# Shaping a nanobody against a JAB domain-containing protein

The target is a JAB domain-containing protein from Sphingobium, possibly just one domain of it: MVSPKWSGLGWPESGEHGQIWRMACLDHSWRKSTHEDATTLYFDGDFMPIGSRRFAGKEDGVSPDWSLVMGDMLVFGARFLILQHNHPSGDPSPSMSDIVVTRSLCAMLRPLRLKLIDHVIWAGDRHYSFRANGLM

The starting binder is a nanobody of 115 residues: QVQLQESGGGLVQPGGSLRLSCAASGSISSIDSLGWYRQPPGKQREWVATILDTGIKSYADSVKGRFAISRDNAKNTVYLQMNDLKPEDTAVYYCNARRGRAESWGQGTQVTVSS

Co-folded model of the target and the binder:
Amino acid sequence: MVSPKWSGLGWPESGEHGQIWRMACLDHSWRKSTHEDATTLYFDGDFMPIGSRRFAGKEDGVSPDWSLVMGDMLVFGARFLILQHNHPSGDPSPSMSDIVVTRSLCAMLRPLRLKLIDHVIWAGDRHYSFRANGLM
Amino acid sequence: QVQLQESGGGLVQPGGSLRLSCAASGSISSIDSLGWYRQPPGKQREWVATILDTGIKSYADSVKGRFAISRDNAKNTVYLQMNDLKPEDTAVYYCNARRGRAESWGQGTQVTVSS
Repeated sequence: MVSPKWSGLGWPESGEHGQIWRMACLDHSWRKSTHEDATTLYFDGDFMPIGSRRFAGKEDGVSPDWSLVMGDMLVFGARFLILQHNHPSGDPSPSMSDIVVTRSLCAMLRPLRLKLIDHVIWAGDRHYSFRANGLM
Repeated sequence: QVQLQESGGGLVQPGGSLRLSCAASGSISSIDSLGWYRQPPGKQREWVATILDTGIKSYADSVKGRFAISRDNAKNTVYLQMNDLKPEDTAVYYCNARRGRAESWGQGTQVTVSS
């Protein structure tokens, strides 16, 4: 299988890409939640979705437990991860806390040769991709 | 290990619809990932759709907007509603389940889209 090139959520990219990532990120009924909730999506080495975990938050934030995320990656045999959460405010722009969390997770995964593919923020039908905007 | 059996395949004209069912031998409420794959004639098996235990659904680009995956935990069944079928959708369709690293496959059901 040709290694897919990450395009983000509908953003242009060169070469072959994993369209599964775009589909996985766009079809979430939880995006209508009144709280900030987060979901981790797990993918195997062939970029097939193999599991997920939901983290419930509050109106003003969600803080996933990274030890659970790392455990999930071991249990599922995952190589890749997508992090998603919603902003009930209707503004998909990342907060500083979102940026810090994303960078921290990338740094945690790197030595294990695991990869955060993207962090996507949803606000209704609008979204923000960290990878597409150069924040990872 | 859950055992899976697909049904609902058949011959259909272009533009038609079919609903595939995948019956599981045990509870699907503890399964992390349920999905549909297909193998077109002379080609490798390709992913079609997945529904995760969180309810998150994902689809291959070739079927987005035409196919819908769903699950009924009370009946231990996964469905694939296929609308606006095209000749390119002709394949053997397989149901797949994953729990952690364990994976189960059904035997497949033939779908043929031909005028």

The site centres on the target's Met48 and Pro49, in a loop, and the strand that continues through Ile50, Gly51 and Ser52. Around them lie its Leu41, Met23 and a helix end running from Leu74 to Phe76. The nanobody engages this surface with its framework and its binding loops, CDR1, CDR2 and CDR3. Numbering is sequential along each chain and follows no antibody scheme.

All structures and binding effects described here are computed, not measured. Each mutant is compared with the template, meaning the best design so far, and every replacement is in the binder.

## CDR1 and CDR2 along the target's strand

What does changing threonine 54 to tryptophan do in CDR2? It is predicted to destabilize the complex. Thr54 packs against the target's Ser52 and hydrogen-bonds to it, whereas the mutant has no reliable placement. A large indole may be a poor substitute for a short hydroxyl-bearing side chain here.

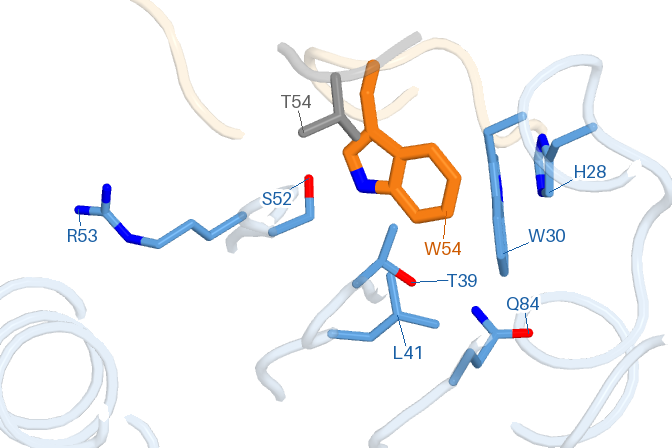
Threonine 54 to tryptophan near the target's Leu41, Ser52 and Arg53, with the old side chain gray, the new one orange and target residues blue. Throughout, dashed lines are the polar contacts of just the one model drawn; some don't hold up in repeat predictions, and the text doesn't count them.

How does CDR2 respond to leucine 52 to histidine together with lysine 57 to asparagine? This mutant is inferior by the score, and its position is uncertain. Leu52 rests on the target's Pro49 and Gly51, while Lys57 has no lasting contact. A polar ring on that nonpolar patch is a plausible cause, but the replacements are not tested separately.

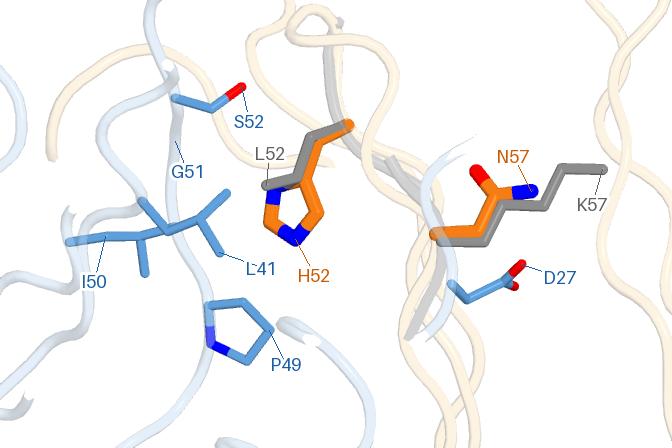
Leucine 52 to histidine and lysine 57 to asparagine, overlaid on the template's pose near the target's Pro49, Ile50 and Gly51.

Next, in CDR1, what comes of serine 33 to aspartate? The replacement is expected to hurt. Ser33 touches the target's Ile50 and hydrogen-bonds to the backbone of its Pro49. The mutant yields no dependable model, perhaps because a carboxylate is costly to bury beside nonpolar side chains and a backbone carbonyl.

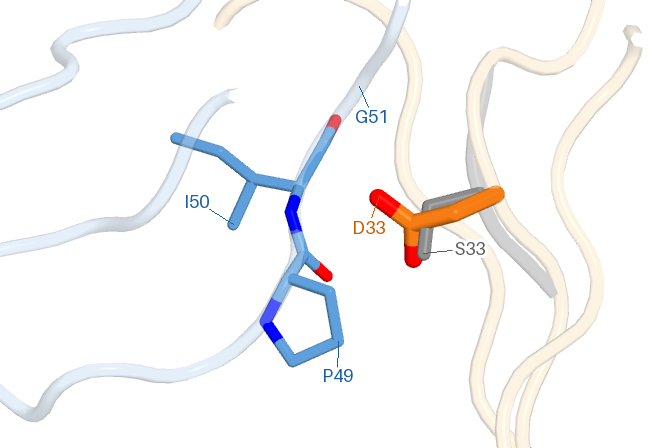
Serine 33 to aspartate, overlaid on the template's pose beside the target's Pro49, Ile50 and Gly51.

And threonine 54 to phenylalanine? The prediction is a less stable complex, with no well-defined arrangement. Phenylalanine is smaller than tryptophan, but it is still bulky and cannot reproduce the threonine's side-chain hydrogen bonding at the target's Ser52.

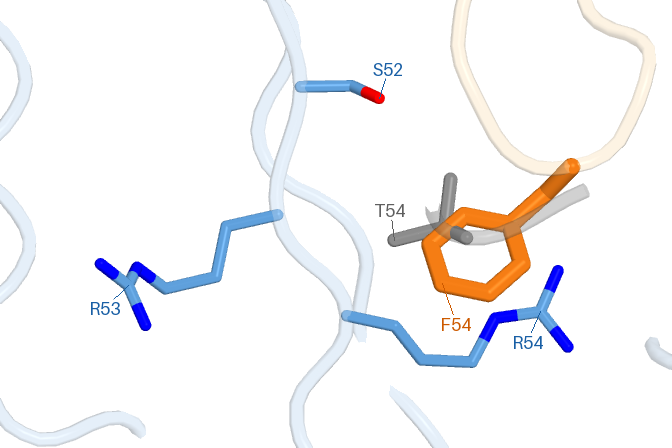
Threonine 54 to phenylalanine, with the target's Ser52, Arg53 and Arg54.

## CDR3 and the surface around Pro49

What happens in CDR3 with arginine 98 to lysine? By the score, the mutant is inferior. Arg98 lies against the target's Ile50 and hydrogen-bonds to the backbone of its Phe76. Lysine keeps the charge, yet the binder cannot be placed with confidence, suggesting that arginine's reach or its flat guanidinium group matters.

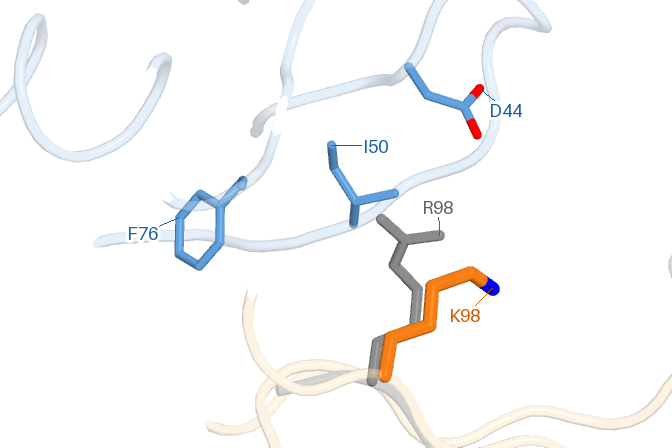
Arginine 98 to lysine, with the target's Asp44, Ile50 and Phe76.

How does threonine 54 to histidine fare alongside arginine 101 to asparagine? Together they are expected to hurt, and the binding mode is unresolved. In the template, Thr54 bonds to the target's Ser52, while Arg101 in CDR3 hydrogen-bonds to the target's Leu74 backbone and touches its Gly77. Either another ring at 54 or a shorter side chain at 101 could be responsible.

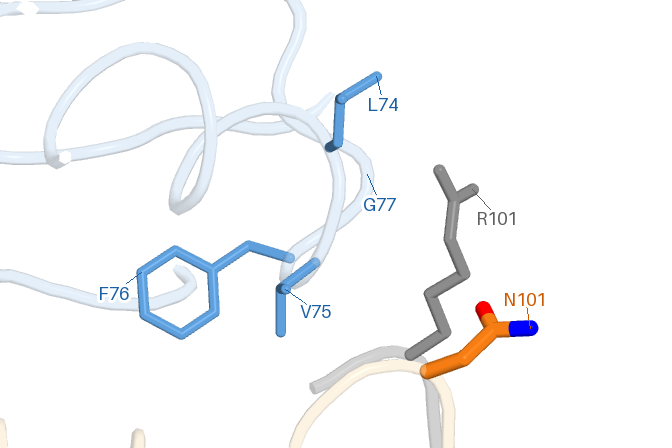
Arginine 101 to asparagine, overlaid on the template's pose near the target's Leu74, Val75, Phe76 and Gly77.

What about serine 58 to aspartate in CDR2, combined with glycine 100 to threonine in CDR3? The pair is predicted to destabilize the complex and gives no trustworthy structure. Ser58 sits against the target's Met23, and Gly100 only grazes its Val75 and Phe76. The new charge may clash with nonpolar surroundings, or the loop may need glycine's flexibility; this mutant cannot distinguish the two.

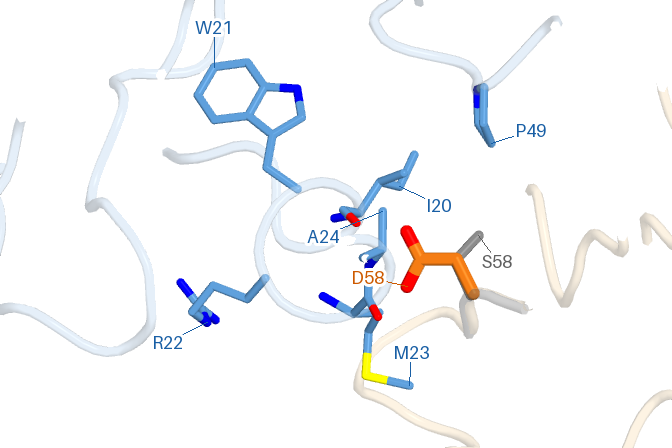
Serine 58 to aspartate, overlaid on the template's pose near the target's Met23, Ala24 and Pro49.

Where does threonine 50 to leucine lead? It gives a mutant that is inferior by the score and has no settled orientation. Thr50, in CDR2, already meets the target's Pro49. Leucine suits proline chemically, so the difficulty may be its extra length in a close-fitting spot.

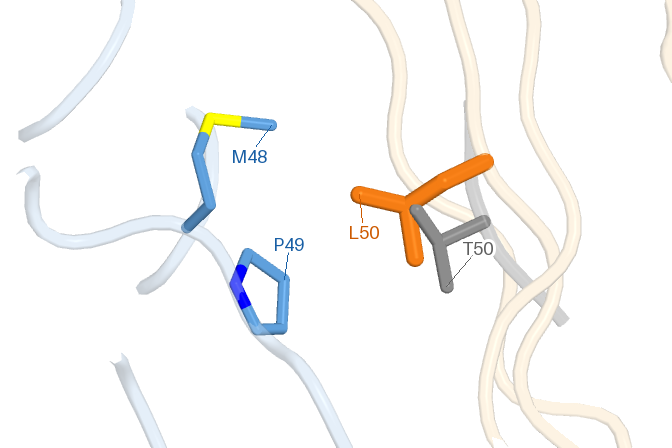
Threonine 50 to leucine, beside the target's Met48 and Pro49.

What is the effect of arginine 101 to histidine alone? A less stable complex is predicted, again without a clear docking position. Arg101 reaches the target's Leu74 backbone and Gly77. Exposed carbonyls at a helix end welcome a positive hydrogen-bond donor, and histidine, shorter and mostly neutral, probably fills that role less well.

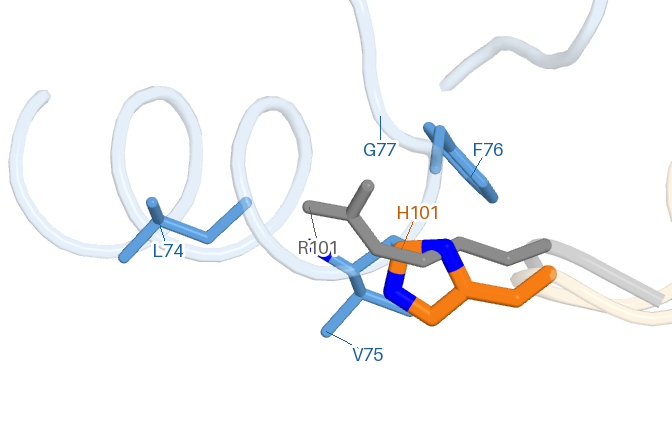
Arginine 101 to histidine, overlaid on the template's pose near the target's Leu74 through Gly77.

## The contact face of CDR2

How does aspartate 53 to glutamine affect the design? It is expected to help, and this mutant becomes the template. Both residues merely brush the target's Ser52, so the contacts do not explain the gain. Removing a negative charge might matter, but that is conjecture.

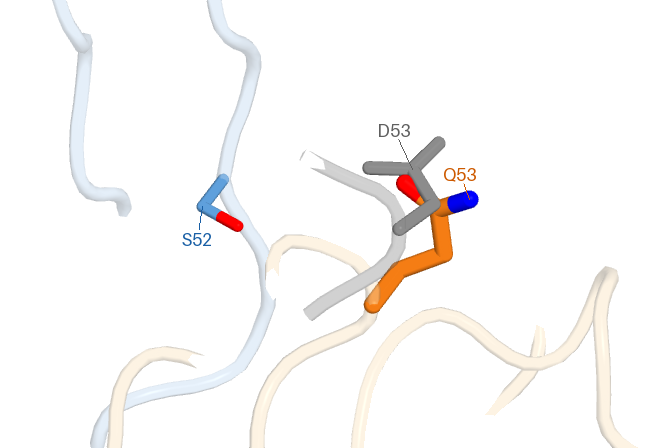
Aspartate 53 to glutamine, near the target's Ser52.

With Gln53 in place, what does serine 58 to leucine bring? It is predicted to stabilize the complex greatly, and it is carried forward. In this template, Ser58 only skims the target's Ala24 and Pro49. Leu58 packs against both and against the target's Met23, probably covering a hydrophobic patch that serine leaves underused.

Elsewhere, the binder's framework residues Gln44 and Trp47 gain contacts with the target's Val2 and Pro4, respectively. The binder's Arg98 loses its hydrogen bond to the target's Phe76 backbone, so that particular bond appears dispensable.

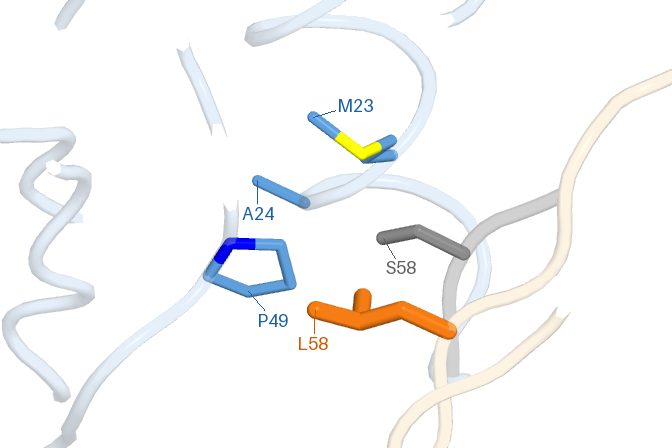
Serine 58 to leucine, with the target's Met23, Ala24 and Pro49.

What follows from serine 33 to alanine plus leucine 52 to phenylalanine? The mutant is superior by the score and takes over as the template. Ala33 keeps contact with the target's Ile50 but gives up the hydrogen bond to its Pro49 backbone. Phe52 retains leucine's contacts with the target's Pro49, Gly51 and Ser52, and also reaches its Leu41.

The binder shifts, and its framework loses the contacts with the target's Val2 and Pro4. Broader nonpolar coverage may outweigh these losses, although neither replacement can be credited alone.

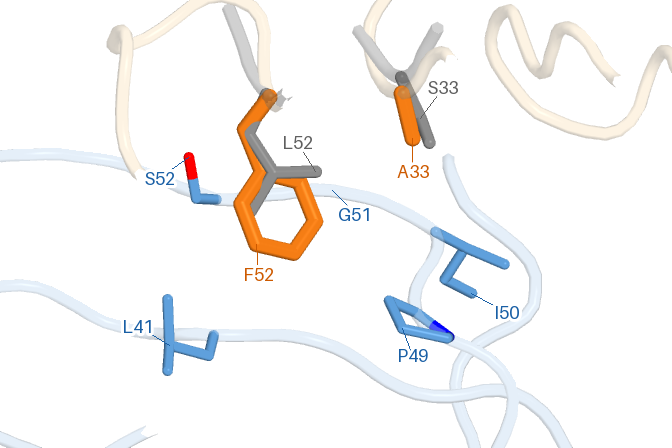
Leucine 52 to phenylalanine and serine 33 to alanine, with the target's Leu41 and Pro49 through Ser52.

## The flanks of the interface

What difference does tyrosine 59 to phenylalanine make in CDR2? Predicted stability is about the same, so the template stays. Tyr59 makes only glancing contact with the target's Met23, while Phe59 packs against its Leu26. Neither the hydroxyl nor the new contact seems to count for much.

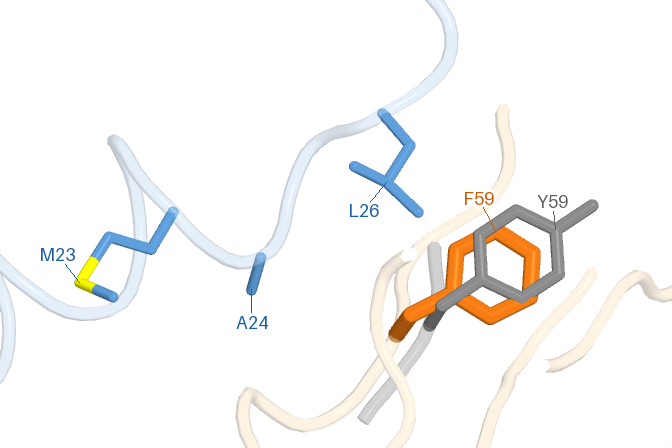
Tyrosine 59 to phenylalanine, near the target's Met23, Ala24 and Leu26.

Back in CDR1, how does aspartate 32 to tryptophan turn out? It is expected to hurt badly. Asp32 lies against the target's Phe76, but Trp32 settles on its Pro49, Ile50 and Gly51, and the binder moves. The binder's Phe52 loses the target's Leu41, its Leu58 loses the target's Phe43, and its Arg101 no longer bonds to the target's Leu74 backbone. The indole apparently gains its contacts by displacing more useful ones.

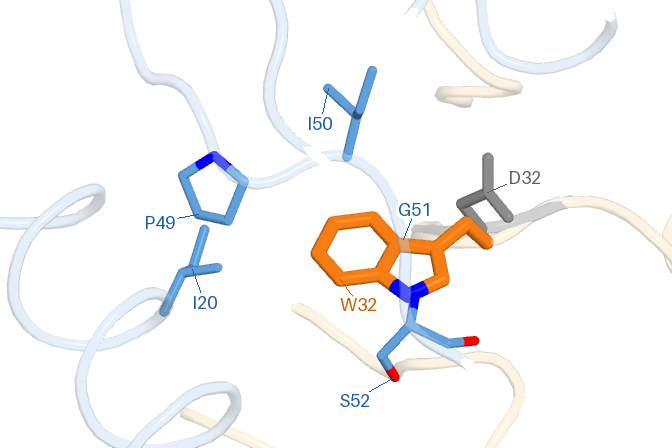
Aspartate 32 to tryptophan, with the old binder overlaid on the new pose near the target's Pro49, Ile50 and Gly51.

And what of tyrosine 59 to tryptophan? The score is essentially level, and the template is kept. The binder shifts, but Trp59 only brushes the target's Met23, as tyrosine does, along with its Leu26. This position seems peripheral enough to accept different aromatic rings.

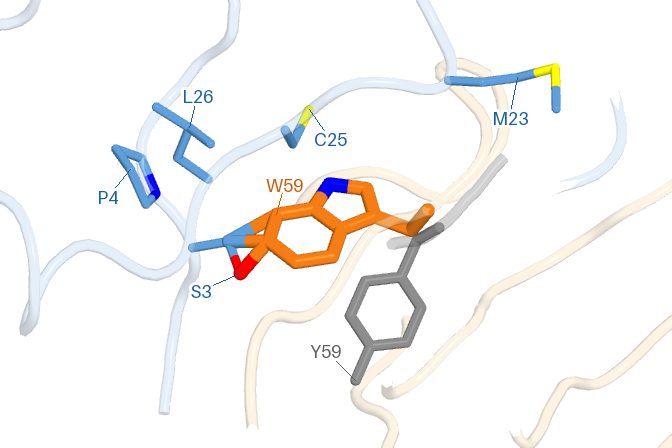
Tyrosine 59 to tryptophan, near the target's Met23, Cys25 and Leu26.

## What the target asks of a binder

The best design carries Ala33, Phe52, Gln53 and Leu58. It is far superior to the start by the score, and its interface is modelled with confidence.

Its sequence is: QVQLQESGGGLVQPGGSLRLSCAASGSISSIDALGWYRQPPGKQREWVATIFQTGIKLYADSVKGRFAISRDNAKNTVYLQMNDLKPEDTAVYYCNARRGRAESWGQGTQVTVSS

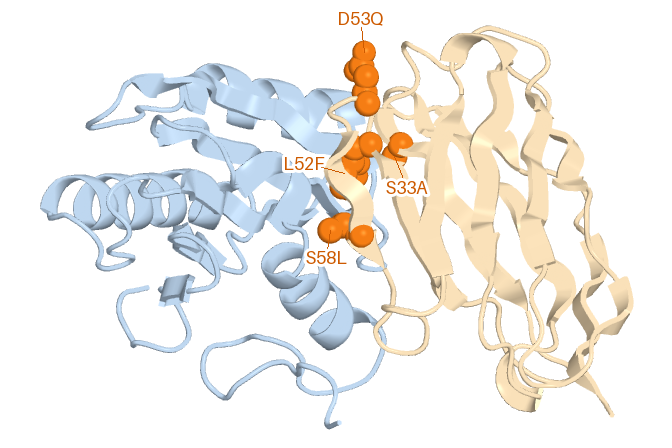
The final complex, with the target pale blue, the binder pale orange and the side chains that differ from the start as orange spheres.

The predictions favor nonpolar coverage around the target's Pro49. The binder's Leu58, the clearest single gain, ends up against the target's Phe43 and Pro49. Its Phe52 spans the target's Leu41 and Pro49, in partnership with a small Ala33 on the target's Ile50. The binder's Trp47 and Thr50 also meet Pro49, while its Tyr37 covers the target's Met48 and its Ile56 the target's Thr39 and Leu41.

Around this core, the models favor keeping Thr54 to hydrogen-bond with the target's Ser52, and keeping both CDR3 arginines. Arg98 forms a salt bridge with the target's Asp44, and Arg101 bonds to the backbone of its Leu74 and Val75. Glutamine is preferred to aspartate at binder position 53, while the aromatics tried at 59 are about equal.

The predictions discourage large rings at binder positions 32 and 54, leucine at 50, aspartate at 33 and shorter substitutes for either arginine. Histidine at 52 and aspartate at 58 are also suspect, though each appears only with another replacement. Added bulk seems to pay where it covers open nonpolar surface while preserving the main contacts nearby.